# Notebook: nanobody designs on a NERD domain-containing protein

The target is the NERD domain-containing protein from Pseudoclavibacter sp. AY1F1, shown here as a sequence that may be one domain of it. The binder is a nanobody, a single antibody domain that reaches its target mainly through three loops, CDR1, CDR2 and CDR3. Its residues are numbered straight along the chain, not by an antibody scheme.

Target sequence: MIVQGRSMLLLDLKYYASGDVTWFSPDGDYLLCRDNPTGREIGSPRRMSRNMKMAHSRFKALFPDHDVRAYVVLIPTNAGLGEIARGTAWPGHVPLVGLPDILDVLRATPQSYAENATDAELRTLLNG

Starting nanobody sequence: EVQLVESGGGLVQAGGSLRLSCVASGIIVEDNDLAWYRQPPGNERDWVATIADDEIEYADSVKGRFTVSRDNAKNTLYLQMNSLEPEDTATYYCWDLNNVIWGQGTLVTVSS

Here is the predicted structure of the unmutated complex.
């Protein structure tokens, strides 16, 4: 989780071997990977759970004065990210993105939201 | 499917005004955090403005000259650009922070 003023980013980090590939989900339940040079599907399908959407909904209810956003972040363990097919998302419209997209979100966060959760407020949430 | 379509770009003289539109489908503009970015020729994209809930923020370089607004009935985001300068020449993009979706962009050229 990243907190910047009244903005909260919930990040689910996925470490996948990548390369010159395209990540996509034709059914919205499984993430698939296509090798771009050959056009073949590679690796095993990866189940896309609702856990991030459930966390997103819970944090929005707990922090109604915060702008809560959720992302699934693809981090390559070898050669580069590859491509993410436009609109690829986990259940509940939680987008699959790369780290550059998260940096763009941080740059676009309004400075007028410069209220941060205090240590006491965070401890109350975590202990309550 | 989420789509953002920018329009309203064109050639304008310095000191002029231009209004850009971003028509959204697959999302509701009122319910999403949206931003304007611009990419000058040969440069990286720069943040211009963000609208989130009822808060609007502008980059220092455009503050006082540019205004963001929404038309919820048309599901459209606007960027009103006044007192345009040659340095405002760029491709302008609408961007949805919640879904991480970019539009195709609209070119604004400001001549001296």
């Amino acid at each position: 989780m990243i907190v910047q003023g009244r903005s909260m980013l919930l990040l689910d980090l996925k470490y996948y071997a990548s390369g010159d590939v395209t990540w996509f989900s034709p059914d919205g339940d499984y993430l698939l990977c296509r090798d771009n040079p050959t056009g073949r599907e590679i690796g095993s399908p990866r189940r896309m759970s609702r856990n991030m959407k459930m966390a997103h909904s819970r944090f929005k209810a707990l922090f109604p004065d915060h702008d809560v956003r959720a992302y699934v972040v693809l981090i390559p363990t070898n050669a580069g990210l590859g491509e993410i097919a436009r609109g690829t998302a986990w259940p509940g419209h939680v987008p699959l993105v790369g780290l550059p997209d998260i940096l763009d979100v941080l740059r676009a966060t309004p400075q007028s939201y410069a209220e941060n959760a205090t240590d006491a407020e965070l401890r109350t949430l975590l202990n309550g | 499917e989420v789509q953002l379509v920018e329009s309203g770009g064109g050639l304008v003289q310095a000191g002029g005004s231009l209004r850009l539109s971003c028509v959204a489908s697959g999302i509701i503009v009122e319910d999403n955090d949206l931003a304007w970015y611009r990419q000058p020729p040969g440069n990286e994209r720069d943040w211009v403005a963000t609208i989130a809930d009822d808060e609007i923020e502008y980059a220092d370089s455009v503050k006082g000259r540019f205004t963001v607004s929404r038309d919820n009935a048309k599901n459209t985001l606007y960027l009103q650009m006044n007192s345009l300068e040659p340095e405002d020449t760029a491709t302008y993009y609408c961007w949805d922070l919640n879904n991480v979706i970019w539009g195709q962009g609209t070119l604004v050229t400001v001549s001296s």

Structures and outcomes alike are computed, not measured: a structure prediction model judges the interface of each variant, and any change in binding is read from that judgement.

## The site

The modelled site on the target combines a helix, some strands and several loops. The helix offers D101, D104, V105, R107 and A108, and the strands offer D67, R69 and Y71. Among the loops, the stretch from T109 to Y113 follows directly after the helix, while R6, D65, H66, H93, P95 and V97 lie elsewhere in the chain. The surface is therefore mixed, with acids, bases and small greasy patches close together.

In the starting model, CDR2 of the nanobody lies along A108 to Y113. CDR3 covers the helix and Y71, with W95 against the target's D104 and V105, and V100 against Y71, P95, V97 and D101. The binder's framework joins in: Y37 hydrogen-bonds to the backbone of D104, and W47 rests on A108. Each design below is one or two swaps on the reference, meaning the best design so far. The starting nanobody is the first reference.

## Design 1: D53L

D53 is in CDR2 of the binder. In the reference it has no steady contact with the target, although the target's acidic D67 is in the neighbourhood.

With this swap, computed binding goes up, and D53L is carried forward. L53 now rests against D67. A likely reason is that a neutral, greasy side chain is easier to place beside an acid than another acid is.

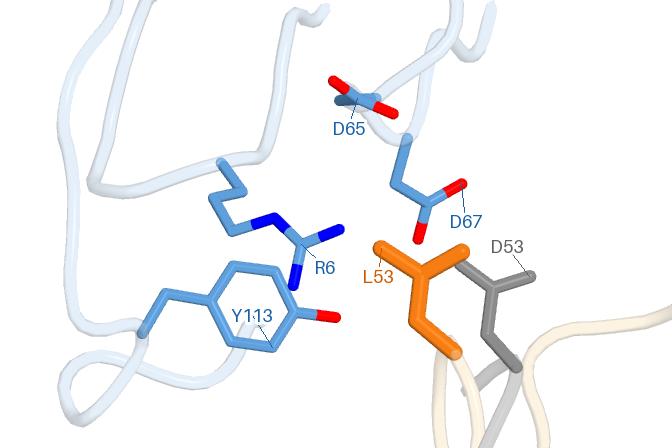
Close-up of D53L, with the old side chain in gray, the new one in orange and target residues R6, D65, D67 and Y113 in blue. Throughout, dashed lines are the polar contacts of just the one model drawn; the text counts only contacts that most of the models share.

## Design 2: D33V

D33 sits in CDR1 of the binder and has two opposing relationships with the target. It forms a salt bridge with R69, but it also lies close to D67, which carries the same negative charge. Valine would give up both.

The variant is a better predicted binder than the reference and replaces it. V33 touches D67 and R69 through plain contact, and the neighbouring L53 now also reaches R6 and H66. I101 in CDR3 loses its contact with R86. Relief from the repulsion at D67 probably outweighs the lost salt bridge.

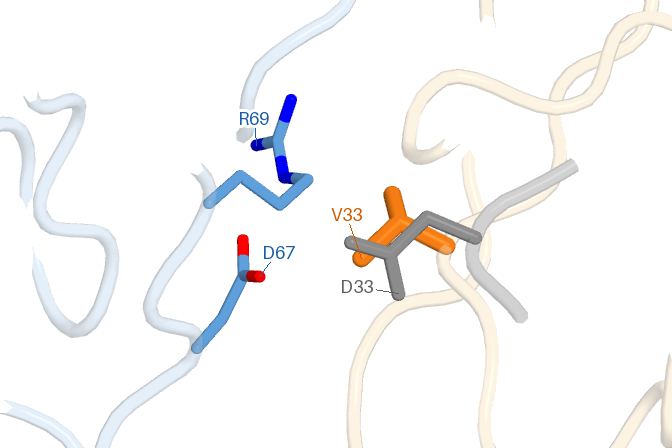
Close-up of D33V beside target residues D67 and R69.

## Design 3: T50I

T50, in CDR2, is a small residue with two roles. Its side chain hydrogen-bonds to the backbone of the target's A108, and it also touches A108 and P110. Isoleucine is greasy, somewhat larger, and has no polar group.

Computed binding goes down sharply, and the reference stays as it was. The model no longer settles on a reliable placement for the nanobody, so there are no new contacts to read. Isoleucine cannot make threonine's hydrogen bond, which may be part of the cause.

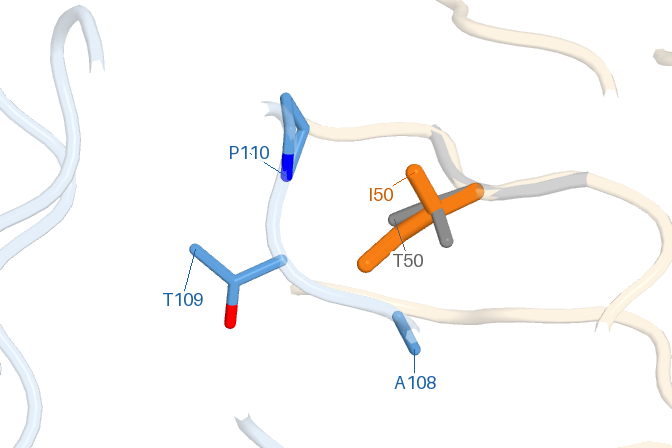
Close-up of T50I, with the variant laid onto the earlier design's pose, near target residues A108, T109 and P110.

## Design 4: D54I

D54 is next to L53 in CDR2. It forms a salt bridge with R6 of the target, pairing an acid with a base. Isoleucine keeps some bulk at this position but carries no charge.

The swap is predicted to weaken binding, so it is not kept. I54 still touches R6, but only as a greasy neighbour. Other contacts shift too: V33 loses D67 and R69, and the binder's E1 loses a salt bridge with R86, while R45 gains one with D104 and E55 reaches P110. The lost charge pairing with R6 is the simplest explanation.

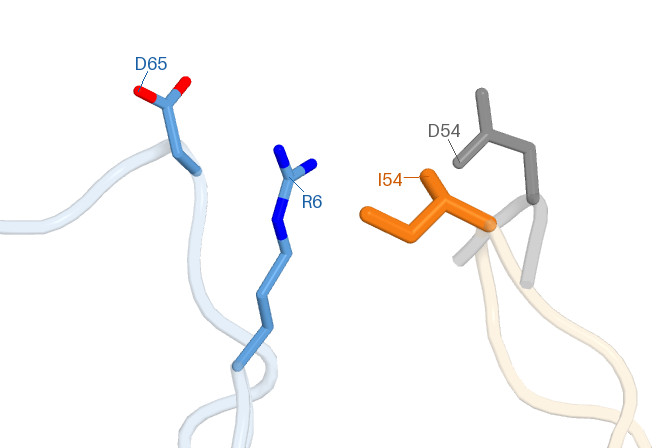
Close-up of D54I near target residues R6 and D65.

## Design 5: E55V with L97V

Two swaps are made together. E55, in CDR2, rests against the target's Y113. L97, in CDR3, touches R69 and A108, and its backbone hydrogen-bonds to Y71.

Together they are predicted to strengthen binding, and both join the reference. V55 keeps the contact with Y113. V97 keeps the backbone hydrogen bond to Y71 and the contact with A108, but exchanges R69 for V105. Elsewhere Y37 now touches D104 and L53 reaches Y113, while a salt bridge between the binder's D46 and the target's R107 disappears. Valine suits both places in the model, but the pair does not show which swap brings the gain.

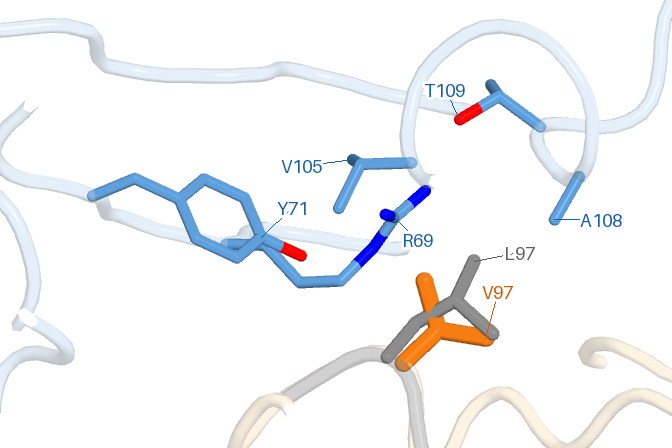
Close-up of L97V near target residues R69, Y71, V105, A108 and T109.

## Design 6: V33E with A52I

The reference now carries V33, L53, V55 and V97. Here V33, which touches D67 and R69, becomes glutamate, and A52 in CDR2, which touches P110, becomes isoleucine.

This is a far poorer predicted binder, and the reference stands. No dependable pose comes out of the model. Glutamate brings a negative charge back towards D67, which may well hurt, but isoleucine is also much bulkier than alanine, and the drop cannot be divided between them.

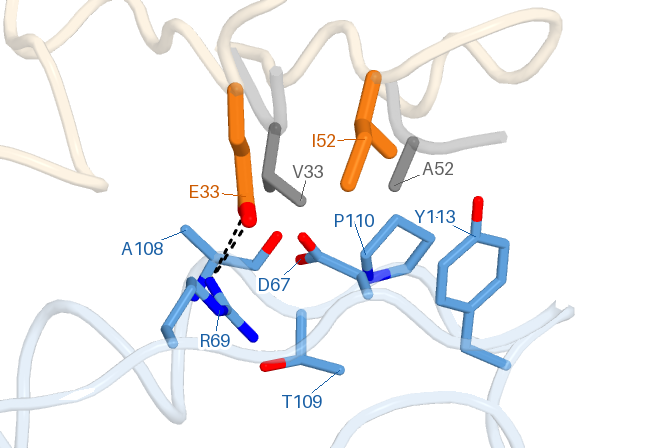
Close-up of V33E and A52I near target residues D67, R69, A108, T109, P110 and Y113.

## Design 7: L53D with V97L

This pair restores the starting residues at two positions. L53 touches R6, H66, D67 and Y113. V97 touches V105 and A108, and its backbone hydrogen-bonds to Y71.

Computed binding falls by a large margin, and neither swap is kept. D53 does little more than graze R6. L97 keeps the backbone bond to Y71 and the contact with A108, and regains R69 in place of V105. V33 also loses D67, and A52 loses P110. Most of the lost contact is in CDR2, where an acid has replaced a greasy side chain near D67, but the pairing leaves the share of each swap open.

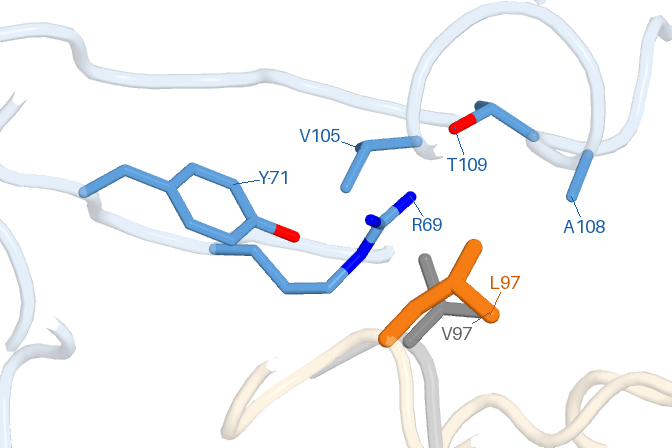
Close-up of V97L near target residues R69, Y71, V105, A108 and T109.

## Design 8: T50W with E57Q

Both swaps are in CDR2. T50 has its hydrogen bond to the backbone of A108 and its contacts with A108 and P110. E57 touches P110 and Q111, and its side chain hydrogen-bonds to the backbones of Q111 and S112 and to S112 itself.

The pair is predicted to weaken binding greatly, and the reference is unchanged. The nanobody is modelled in a different place altogether, with W50 against L11, L99 and I102 of the target and Q57 against L13. Tryptophan is far larger than threonine, so it may not fit the original spot, though this pair alone cannot separate the two swaps.

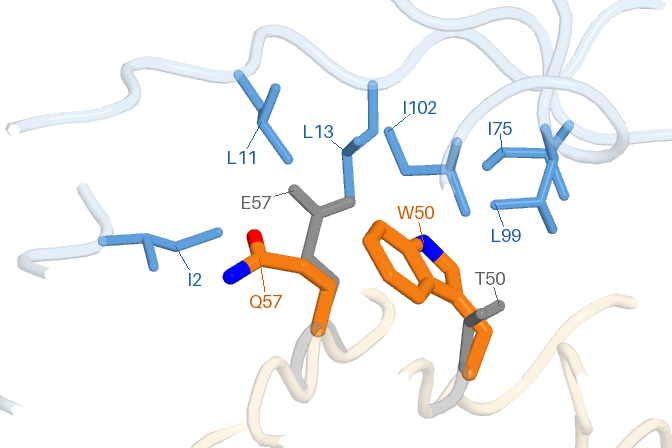
Close-up of E57Q and T50W, with the old binder laid onto the new pose, near target residues I2, L11, L13, I75, L99 and I102.

## Design 9: E57Q

Here E57Q is made alone. The residue it replaces touches P110 and Q111 and makes the three hydrogen bonds just described. Glutamine is nearly the same size as glutamate but neutral.

It is a poorer predicted binder, by a plain margin rather than a large one, and the reference remains. Q57 holds on to P110, the backbone of Q111 and the bond to S112 itself, but loses the bond to the backbone of S112. Losing the negative charge probably weakens this hydrogen-bonding cluster. The much larger fall of the previous pair therefore depends on T50W, alone or in combination.

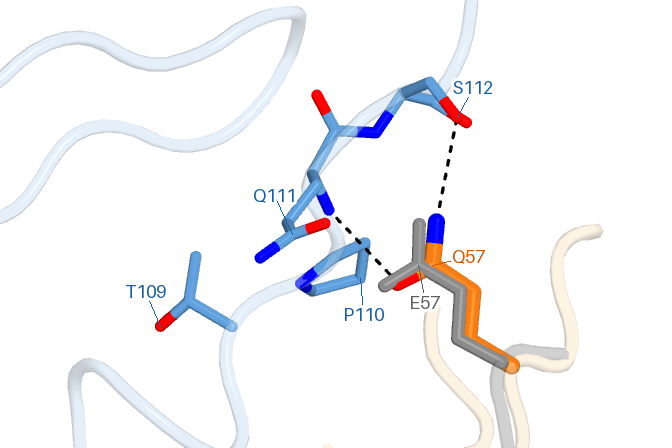
Close-up of E57Q near target residues T109, P110, Q111 and S112.

## Design 10: T50D with V100L

T50 is tested with an acid, while V100 in CDR3 becomes a slightly larger greasy residue. T50 binds and touches A108 as before and also meets P110. V100 nestles among Y71, P95, V97 and D101.

Computed binding drops steeply, so the reference is kept. The prediction gives no trustworthy arrangement of the two proteins. Aspartate adds a charge where threonine was neutral, a plausible source of trouble, but V100L could contribute as well.

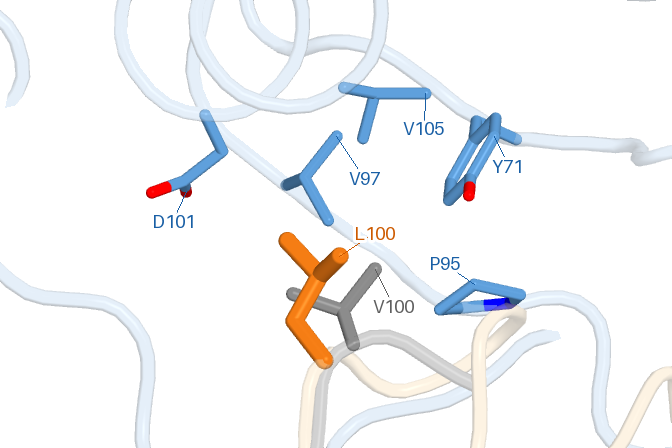
Close-up of V100L near target residues Y71, P95, V97, D101 and V105.

## Design 11: A35T with E57N

A35, in CDR1, only just meets A108 of the target. E57 again brings its contacts with P110 and Q111 and its hydrogen bonds to Q111 and S112. Asparagine is both neutral and shorter than glutamate.

The result is a much poorer predicted binder, and the reference does not move. Again the model fails to place the nanobody with any confidence. The shorter side chain may not reach E57's partners, but the part played by A35T is unknown.

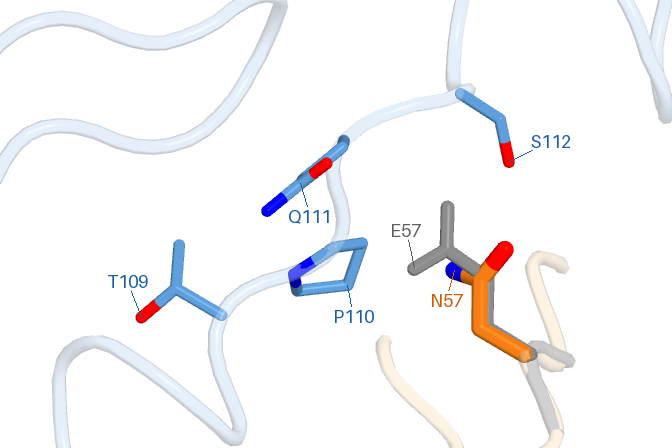
Close-up of E57N, with the variant laid onto the earlier design's pose, near target residues T109, P110, Q111 and S112.

## Design 12: T50L

T50 is swapped alone, this time to leucine. At stake are the hydrogen bond to the backbone of A108 and the contacts with A108 and P110.

The swap is predicted to weaken binding severely, and T50 stays. No stable pose emerges. Leucine, like isoleucine, is larger than threonine and cannot make the hydrogen bond, so the same explanation would serve for both.

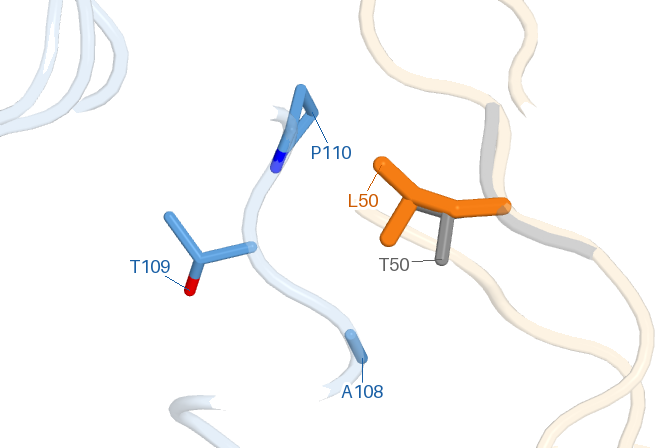
Close-up of T50L, with the variant laid onto the earlier design's pose, near target residues A108, T109 and P110.

## Design 13: L53Y with V97D

L53 touches R6, H66, D67 and Y113, and V97 touches V105 and A108 while its backbone bonds to Y71. One swap brings in a large aromatic ring, the other a negative charge.

Computed binding goes down by a wide margin, and the reference holds. The model offers no pose worth reading. A charge set against V105 and A108 is a likely problem, but tyrosine at 53 is not cleared by that, since it was not tried alone.

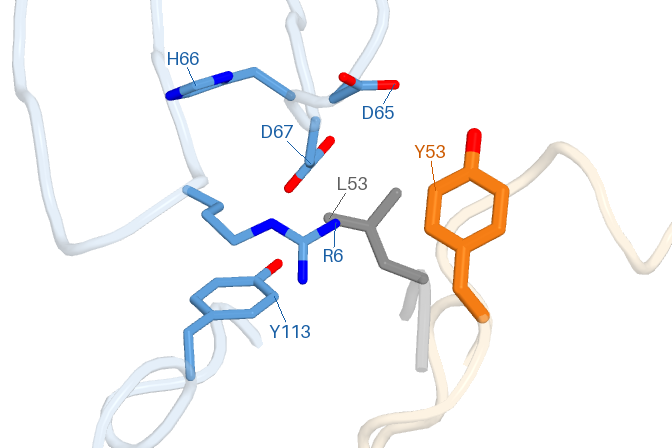
Close-up of L53Y, with the variant laid onto the earlier design's pose, near target residues R6, D65, H66, D67 and Y113.

## Design 14: D54Q

D54 and its salt bridge with R6 are tested again, now with a residue that is polar but neutral.

The variant is a poorer predicted binder, and D54 is retained. Q54 makes only slight contact with R6 and D65, and L53 loses its own contact with R6. As with isoleucine, the missing negative charge is the likely cause.

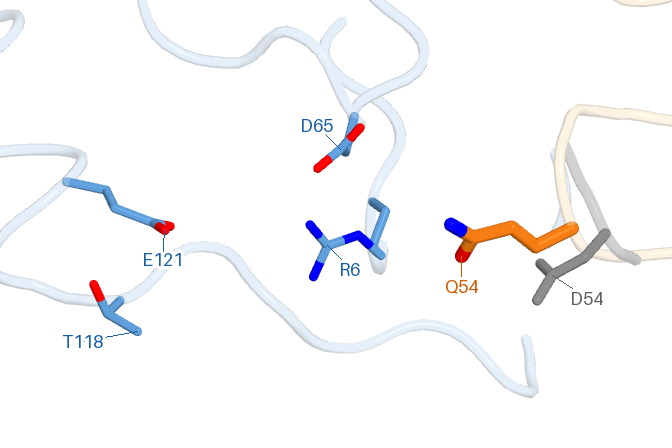
Close-up of D54Q near target residues R6, D65, T118 and E121.

## Design 15: N99D

N99 is in CDR3 and lightly brushes H93 and P95. Aspartate is almost the same size but negatively charged.

This single swap sends computed binding down a long way, and the reference is unchanged. No firm placement is predicted. The new charge is the main difference, yet such light contacts do not explain so large an effect.

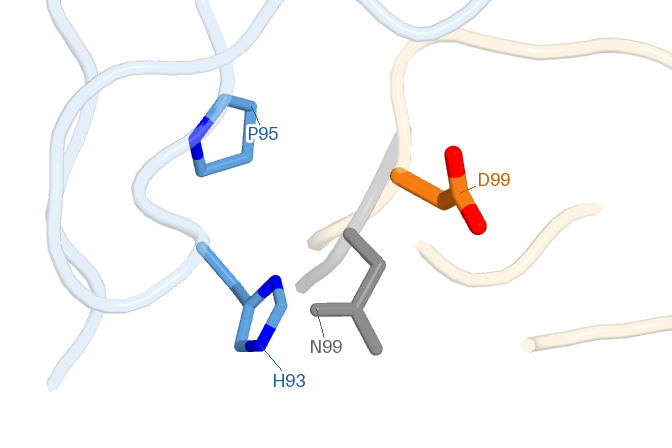
Close-up of N99D, with the variant laid onto the earlier design's pose, near target residues H93 and P95.

## Design 16: N98Q

N98, the neighbour of N99 in CDR3, lies against R69. Glutamine has the same amide group on a longer side chain.

The swap is predicted to weaken binding, and N98 is kept. Q98 still touches R69, so the contacts do not account for the loss.

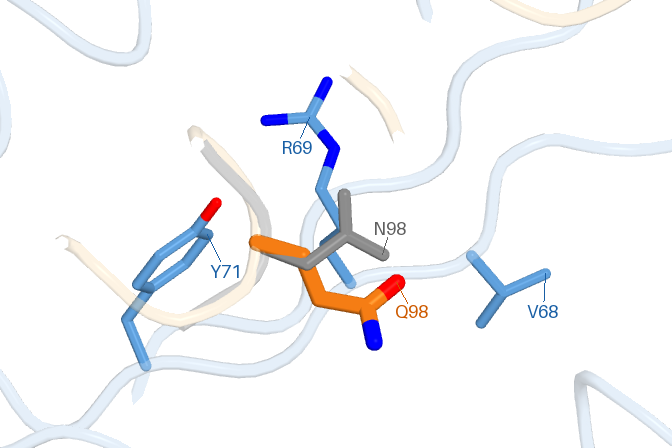
Close-up of N98Q near target residues V68, R69 and Y71.

## The design that stands

The best predicted design is the reference set by E55V with L97V. It carries D53L, D33V, E55V and L97V, and its computed binding is far better than that of the starting nanobody.

Final nanobody sequence: EVQLVESGGGLVQAGGSLRLSCVASGIIVEDNVLAWYRQPPGNERDWVATIALDVIEYADSVKGRFTVSRDNAKNTLYLQMNSLEPEDTATYYCWDVNNVIWGQGTLVTVSS

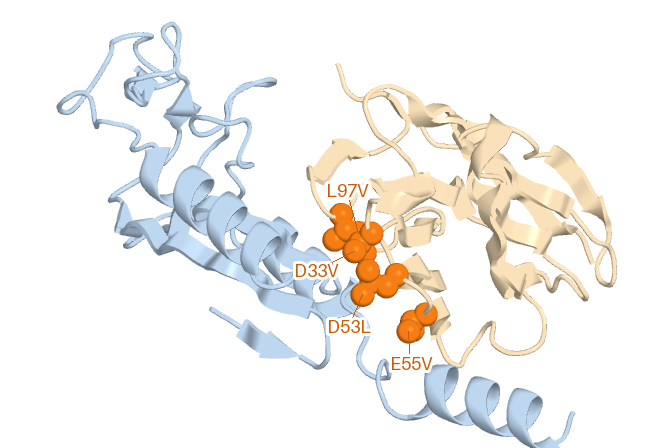
The whole final complex, with the target in pale blue, the binder in pale orange and the side chains that differ from the start as orange spheres.

## What this target wants from a binder

The predictions favor neutral, greasy side chains around D67. Valine at 33 and leucine at 53 each improve on aspartate when swapped alone, and the designs that return an acid to either position fall far, though always with a second swap.

Close by, R6 wants the opposite. Position 54 should stay aspartate, because both neutral replacements, each tried alone, lose the salt bridge and computed binding.

Position 50 calls for threonine, small and able to hydrogen-bond to the backbone of A108. Isoleucine and leucine fail badly alone, and tryptophan and aspartate fail in pairs. Position 57 favors glutamate for its hydrogen bonds to Q111 and S112; glutamine alone is worse, and asparagine is tested only beside A35T.

Valines at 55 and 97 are favored as a pair, facing Y113 and the V105 and A108 surface, with the credit unassigned. In CDR3, asparagine is best kept at 98 and 99, above all avoiding aspartate at 99, even though the contacts do not say why. A35, A52 and V100 were changed only alongside other swaps, so keeping them is the cautious choice. W47 and W95, both lying against the helix, were never varied; their contacts suggest a role that remains untested.